The surface that this antibody Fv covers on an actinomycete histidine kinase is an exposed loop flanked by helices. The loop mixes nonpolar side chains with aspartates. One flank presents alanines and glutamates, and the other carries arginines and aromatic rings.

Target sequence: MDRVAVGRVFIVDDSEPFRAVARALLESGGYQVVGDAGTGAEALAGVPEAGPDVVLLDIALPDMDGFSVCRALRRTAPDATVVFCSVRDAEHYGDAVERSSAAGFLPKSTLSAAALALIVARRAERR

Starting Fv: VH: QVQLVQSGAEVKKPGASVKVSCKASGYTFTDANINWMRQAPGQGLEWMGWISFAGGLSKYADKFQGRVTFTLDTSISTAYMELSRLRSDDTAVYYCARGDEDEPPQLFYWGQGTLVTVSS VL: DVVMTQSPLSLPVTLGQPASISCRSSQSVLYSAGFNALHWYLQKPGQSPQLLIYKASNRASGVPDRFSGSGSGTDFTLKISRVEAEDVGVYYCMQYYQVPFTFGQGTKLEIK

The two are predicted to dock like this:
Amino acid sequence: MDRVAVGRVFIVDDSEPFRAVARALLESGGYQVVGDAGTGAEALAGVPEAGPDVVLLDIALPDMDGFSVCRALRRTAPDATVVFCSVRDAEHYGDAVERSSAAGFLPKSTLSAAALALIVARRAERR
Amino acid sequence: QVQLVQSGAEVKKPGASVKVSCKASGYTFTDANINWMRQAPGQGLEWMGWISFAGGLSKYADKFQGRVTFTLDTSISTAYMELSRLRSDDTAVYYCARGDEDEPPQLFYWGQGTLVTVSS
Amino acid sequence: DVVMTQSPLSLPVTLGQPASISCRSSQSVLYSAGFNALHWYLQKPGQSPQLLIYKASNRASGVPDRFSGSGSGTDFTLKISRVEAEDVGVYYCMQYYQVPFTFGQGTKLEIK
């Protein structure tokens, strides 16, 4: 049974257990997970090389915040769609999510391939 | 051009707190990460952590967790480092620094340093 | 923590002669994408540190081409092809592969 890949995803989160869960969830929904990173610096190096369609990006990384990663990726991987992911809701960060170039925000508790695909589809429609 | 201007030297007694300011001037980005370092007299550099103007996130080196607090005032592009329960071995020059937009850990812009002297 | 060990700690040099500073990390700081998370800084007397070399081998803007960085993984070298009077100061390597970011102990370069 052939499954058509929905897209290529790069996962950025400092929690290895979370990266494993996210990979399983997204791959079960047809995404191809093409890489992961545990730090912002690792993501900035890895994302341009992996060439993902979507970056699932934790806001709280050990070496820098995810907003800084998103800004840098706009310049080094402009074709990648960034979606923030956090244990906290978007309101916790004030207006920083709204001011970012990210396509959207997902609480970690609600992560699914369908939820991610909806955010990506909404961004593509507005482009 | 980016400049980071820090507050002036401080003299404190053991047990007190100190708050050092770091103001970005000349060209202001409200989303820059500010890293804090210190350098004891005649010694090397030590990273203390960072704070982000974007979202107010911060990270502390484990050594300073519980004694240091980073805060910011985005309306005046200023970051603050407060170190509490000072000891004589906290005597150091304290630096703020930031990277450029594409390489945040590349600490290219440094403040002039703030000498904090802790003596009884 | 990643421990950064520099040698020598004191480096007296005759003007116009080459200088070389070693930095070793207790674990690799090389990302799989081929980048070393290692920078070199110079702190001139009475000044703040200034970035010299980023990602092990790239000169920062305004840094003379007599400065070069090399190495990968755990072993790194900063070279000055011809030392000038303005090169006096303390040189630090720094890793940012993981938190806490850590610096070498410093190498004090002096003119003989």

All structures and outcomes here are computed rather than measured, with the effect of each swap judged from the predicted interface. Numbering runs sequentially along each chain. Binder residues are marked VH or VL, and unmarked residues belong to the target.

In the starting complex, VH Trp50 lies along the loop from Pro62 to Asp65. VL CDR1 covers the helix bearing Ala41, Glu42 and Ala45, while VH Asp31 and VH Asp102 pair with Arg71 and Arg75. Each round is compared with the parent sequence, meaning the best design up to that point.

Round 1 combines VH S52K with VH K59D, and the variant ranks far lower. In the parent sequence, VH Ser52 hydrogen-bonds to Asp65 and VH Lys59 rests against Pro62, both from CDR2. The variant cannot be placed reliably on the target. A lysine might seem a good partner for Asp65, but it may be too long for the space a serine fills, and the new aspartate brings negative charge toward an acidic loop. Either swap could be responsible.

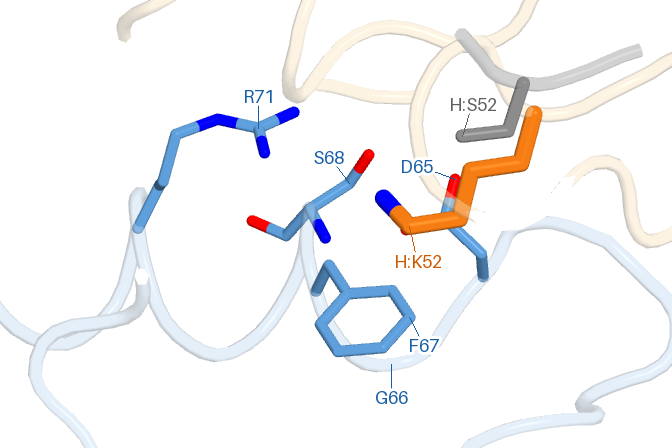
VH S52K, with the variant laid onto the earlier design's pose, shows the old side chain in gray, the new one in orange and target residues including Asp65, Phe67 and Ser68 in blue. Dashes in these pictures mark polar contacts in a single prediction; the discussion ignores those that don't recur across predictions.

In round 2, VH W50N is computed to be strongly unfavorable. The tryptophan spreads across Pro62, Asp63, Met64 and Asp65 and hydrogen-bonds to the backbone of Pro62 and Asp63. With asparagine, no dependable binding geometry emerges. An amide can still donate hydrogen bonds, but it probably lacks the reach and flat area needed to cover this loop.

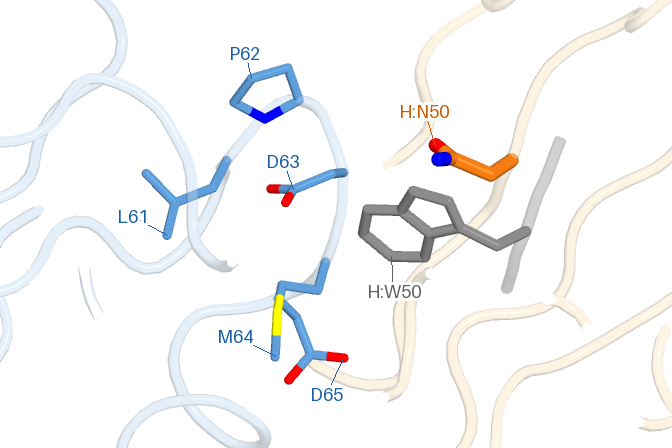
VH W50N is shown beside the target loop from Leu61 to Asp65.

Round 3 pairs VH D102Q with VL Y31G and is predicted to diminish binding sharply. VH Asp102, in CDR3, forms a salt bridge with Arg75, while VL Tyr31 lies on Ala41 and Glu42 and hydrogen-bonds to Thr39. The swaps remove a charge on one flank and a whole ring on the other. The resulting complex is too uncertain to show which loss matters more.

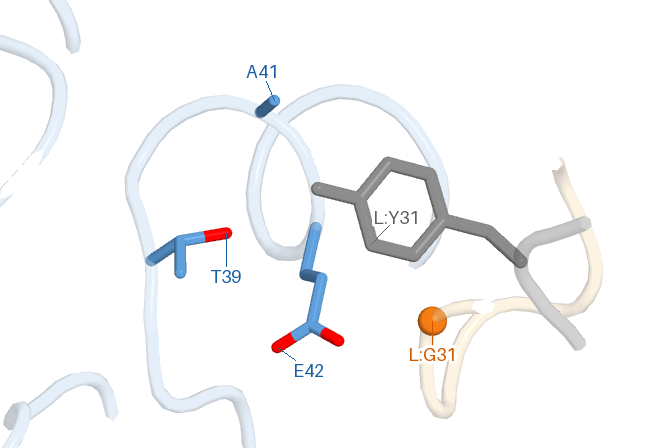
VL Y31G appears with target residues Thr39, Ala41 and Glu42.

VH D31N and VL Y96N, in round 4, together rank lower. VH Asn31 still touches Arg71, but without the aspartate's salt bridge or backbone hydrogen bond. In VL CDR3, the shorter VL Asn96 fails to keep the tyrosine's contact with Ala41. VH Trp50 also loses its hydrogen bond to Asp63, so the cost may be spread across the interface.

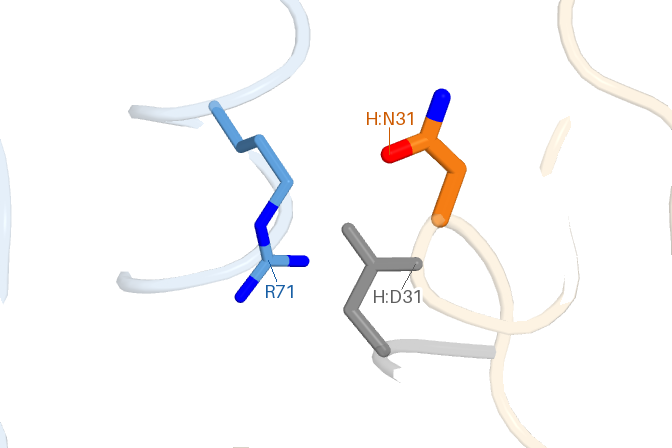
VH D31N is drawn near target Arg71, with the old binder laid onto the new pose.

Round 5 brings VH D102Y and VL Y31N, a pair computed to be unfavorable. VH Tyr102 stays against Arg75, with a hydrogen bond replacing the salt bridge. VL Asn31 keeps only the contact with Glu42, and neighboring VL Ala33 shifts from Ala45 to Glu42. Both the lost charge pairing and the poorer coverage of the helix are plausible causes.

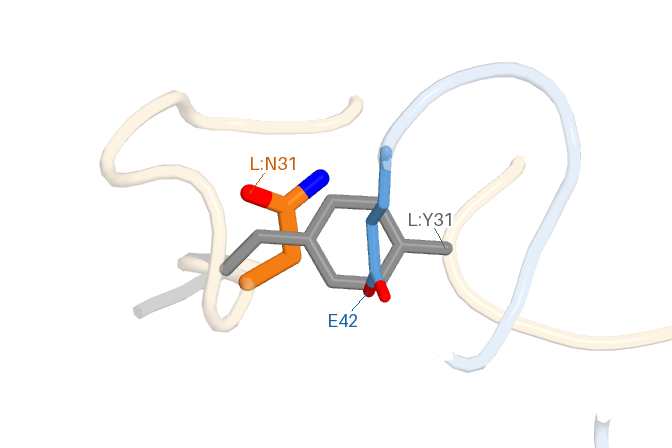
VL Y31N is drawn near target Glu42, with the old binder laid onto the new pose.

With VH S52D and VH K59R, round 6 ranks far below the parent sequence. The original contacts with Asp65 and Pro62 give way to a complex with no trustworthy arrangement. Arginine preserves the lysine's charge, whereas aspartate puts a carboxylate where a hydroxyl bonds to Asp65. Repulsion between the acids is a reasonable inference, although that swap is not tested alone.

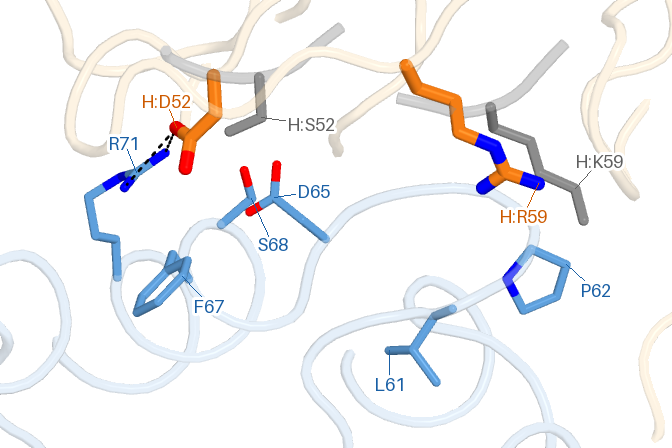
VH S52D and VH K59R are shown with target residues including Pro62, Asp65 and Ser68.

Round 7, VH T30Q with VH G55M, is predicted to diminish binding. Both positions lie at the rim, where VH Thr30 grazes Arg99 and VH Gly55 brushes Phe67, Tyr93 and Ala96. The glutamine only just reaches Arg71, and the methionine finds no lasting partner. Nearby, VH Leu57 loses Ile59 and Tyr93, which suggests that the added bulk disturbs the seating of CDR2.

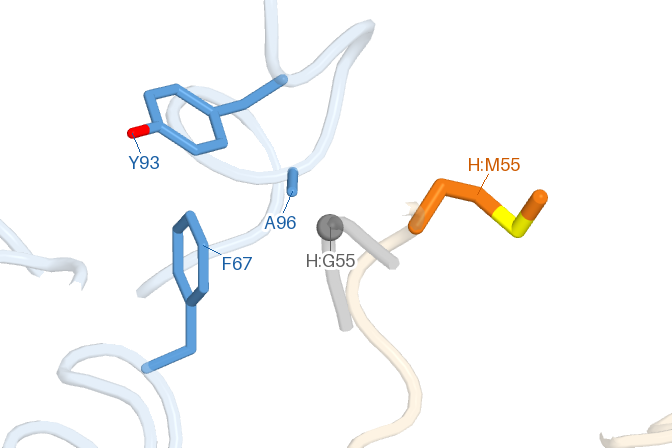
VH G55M appears with target residues Phe67, Tyr93 and Ala96.

The single swap of round 8, VL Y31K, ranks far lower. The tyrosine's contacts with Thr39, Ala41 and Glu42 have no clear counterpart, because the variant does not settle into a credible complex. A possible charge pair with Glu42 seems a poor substitute for a flat ring against the helix.

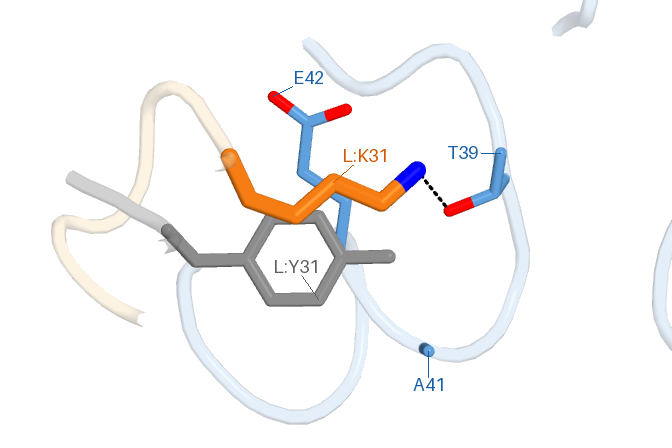
VL Y31K is shown beside target residues Thr39, Ala41 and Glu42.

In round 9, VH G55K is computed to be highly unfavorable. Glycine makes only glancing contact with Phe67, Tyr93 and Ala96, yet lysine leaves the placement of the Fv unresolved. Taken with round 7, this suggests that the position has little room for a long side chain, or needs a backbone shape that glycine adopts easily.

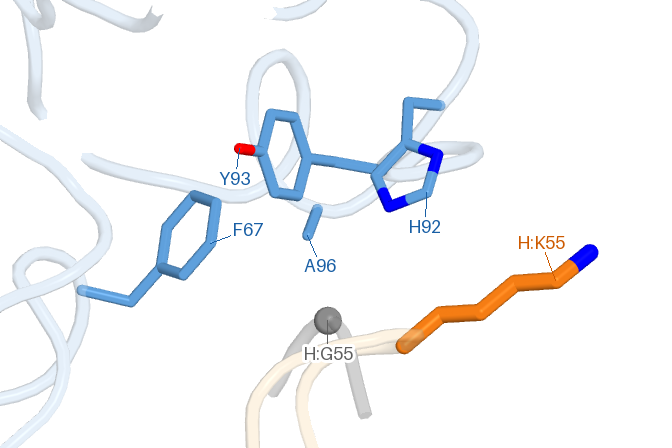
VH G55K is shown with target residues Phe67, His92, Tyr93 and Ala96.

Round 10 makes the swap VL Y31F, which is predicted to boost binding. Phenylalanine keeps the ring on Ala41 and Glu42 and gives up the hydrogen bond to Thr39, so the ring appears to be the useful part. The contacts alone do not explain the gain, though a partly buried hydroxyl can cost more in lost hydration than its hydrogen bond repays. VL Phe31 becomes part of the parent sequence.

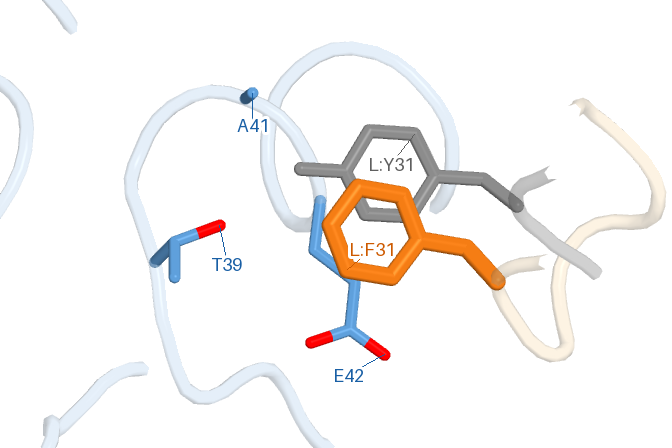
VL Y31F is drawn against target residues Thr39, Ala41 and Glu42.

VH D31W and VH D102Q, in round 11, leave the ranking about level. The salt bridges to Arg71 and Arg75 disappear, but the new side chains still lie against those arginines, and VH Trp31 makes a backbone hydrogen bond with Ser68. These charge pairs therefore seem replaceable, at least in this combination, which hints that the lost ring matters more in round 3. Neither swap is kept.

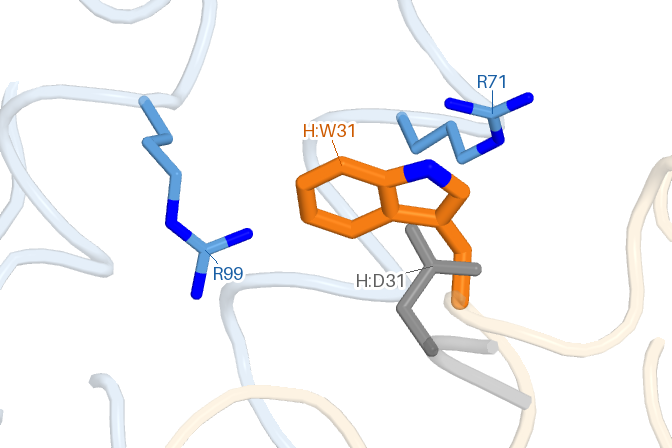
VH D31W appears with target residues Arg71 and Arg99.

Round 12 introduces VH S52Y, and predicted binding is greatly diminished. The serine sits close against Asp65 and hydrogen-bonds to it, whereas the tyrosine variant has no well-defined position on the target. Tyrosine also has a hydroxyl, but holds it much farther from the backbone. Along with the lysine and aspartate variants, this points to a site suited to a small, neutral donor.

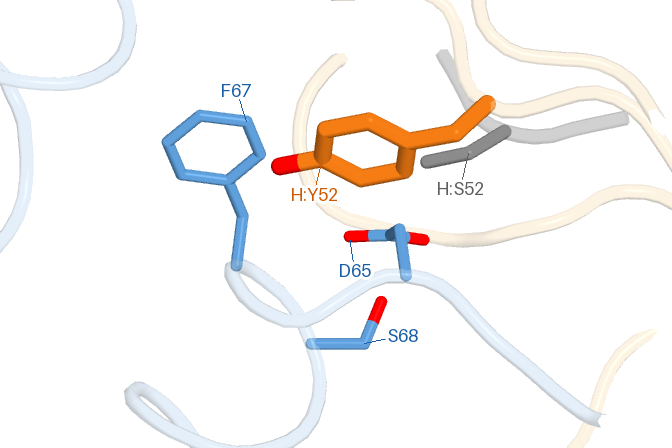
VH S52Y is shown with target residues Asp65, Phe67 and Ser68.

In round 13, VH W50Y with VL F31H ranks lower. VH Tyr50 merely skims Met64 and Asp65 and lacks the tryptophan's hydrogen bonds to the loop backbone. VL His31 hydrogen-bonds to Thr39 and touches Ala41 but leaves Glu42. New hydrogen bonds elsewhere, from VH Thr30 to Arg71 and from VH Ser52 to Ser68, suggest a shifted fit that only partly compensates.

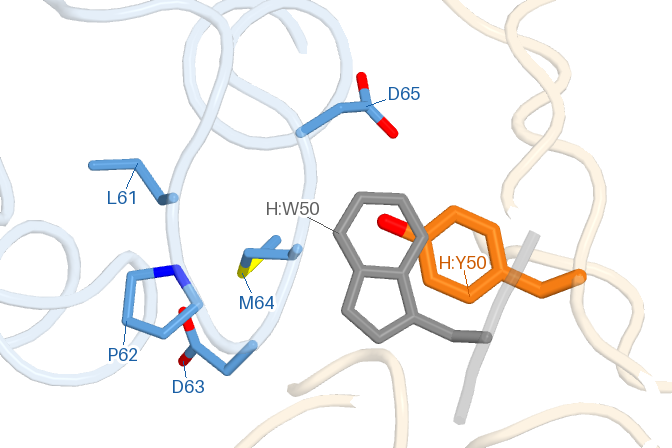
VH W50Y is drawn along target residues Leu61 to Asp65.

VH W50F, alone in round 14, is computed to be strongly unfavorable. Phenylalanine retains contact with Asp63 and Met64 but loses Pro62 and Asp65, and it has no donor to offer the loop backbone. VH Leu57 also slips from Ile59 and Tyr93 toward Ala60. An aromatic ring as such appears insufficient here, with the indole's size and its NH both likely to count.

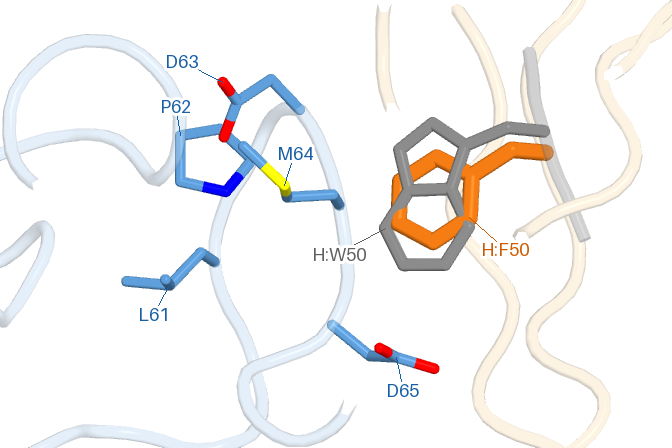
VH W50F appears beside the target loop from Leu61 to Asp65.

Round 15 tests VL V99L, which ranks far lower. This CDR3 valine fits against Pro62 and Asp63, while leucine touches only Pro62. VL CDR1 also rearranges its contacts, as VL Ser32 gains a hydrogen bond to Glu42 and VL Ala33 leaves Ala45. The longer, differently branched side chain may alter how the whole VL domain sits.

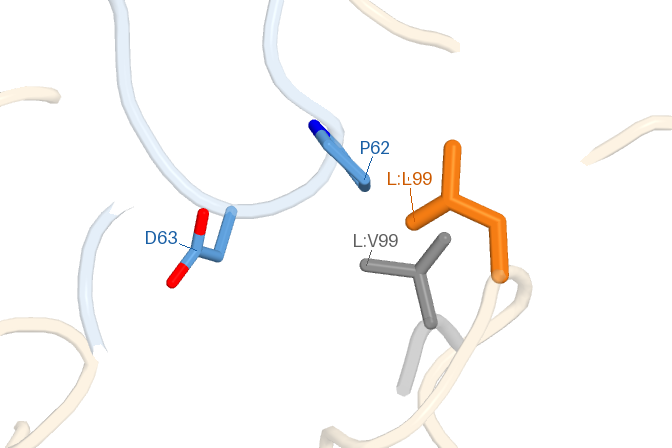
VL V99L is shown with target residues Pro62 and Asp63.

Round 16 combines VH A54N and VL F35E, and the pair is predicted to boost binding greatly. Each new residue keeps its predecessor's partner, VH Asn54 on Phe67 and VL Glu35 on Ala45, so the contacts do not account for the gain. Polar side chains may suit these edges of the site better, but neither swap can be credited separately. Both enter the parent sequence.

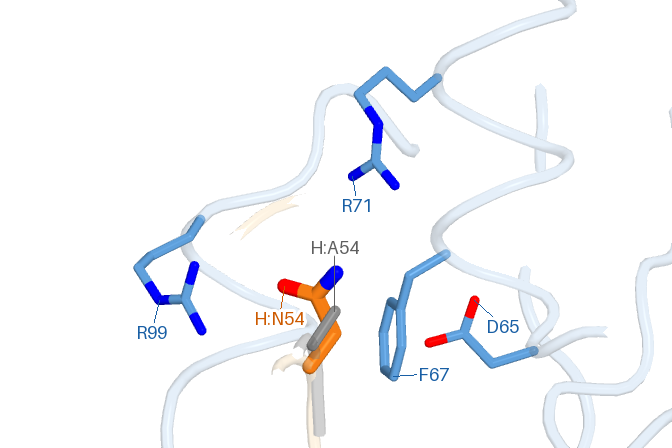
VH A54N is drawn among target residues Asp65, Phe67, Arg71 and Arg99.

In round 17, VH D31E with VH P105L ranks higher. VH Glu31 keeps the backbone hydrogen bond to Arg71 but loses the salt bridge and side-chain packing. In CDR3, VH Leu105 extends the proline's contact with Met64 to include Asp63. Fuller coverage of the loop may outweigh the lost charge pair, although the swaps are not tested apart. Both are carried forward.

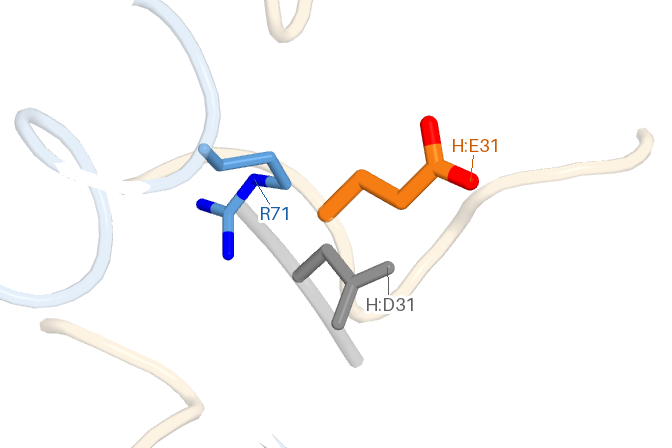
VH D31E is shown next to target Arg71.

The best design of the series carries VH D31E, A54N and P105L together with VL Y31F and F35E. It ranks far higher than the starting Fv, and its interface is predicted with confidence.

Final Fv: VH: QVQLVQSGAEVKKPGASVKVSCKASGYTFTEANINWMRQAPGQGLEWMGWISFNGGLSKYADKFQGRVTFTLDTSISTAYMELSRLRSDDTAVYYCARGDEDEPLQLFYWGQGTLVTVSS VL: DVVMTQSPLSLPVTLGQPASISCRSSQSVLFSAGENALHWYLQKPGQSPQLLIYKASNRASGVPDRFSGSGSGTDFTLKISRVEAEDVGVYYCMQYYQVPFTFGQGTKLEIK

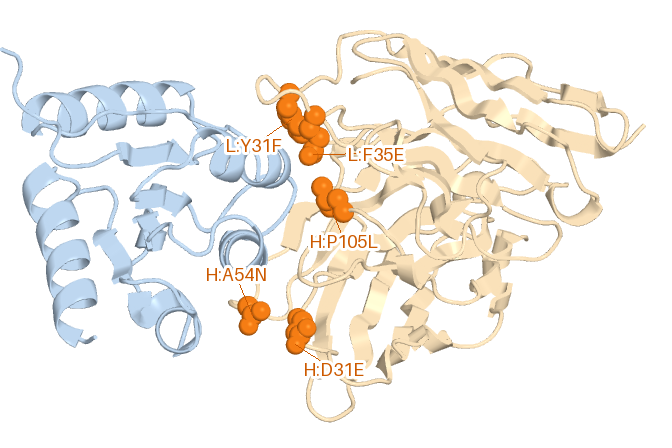
The whole final complex is shown with the target in pale blue, the binder in pale orange and the side chains that differ from the start as orange spheres.

Against this target, the predictions favor above all a close fit to the loop from Pro62 to Asp65. That means tryptophan at VH 50 for broad coverage and hydrogen bonding to the backbone, a small neutral donor such as serine at VH 52, and a compact valine at VL 99. Leucine at VH 105 adds contact with the same loop. Over Ala41 and Glu42, the preferred side chain at VL 31 is a nonpolar aromatic ring.

The edges accommodate polar residues. The best design has glutamate at VL 35 and asparagine at VH 54, the latter hydrogen-bonding to Arg99 in the final complex. VH Asp102 and VH Glu103 both pair with Arg75, although individual salt bridges to the arginines appear negotiable. The predictions argue against a smaller residue at VH 50, bulk or charge at VH 52, long side chains in place of VH Gly55, leucine at VL 99, and loss of the ring at VL 31.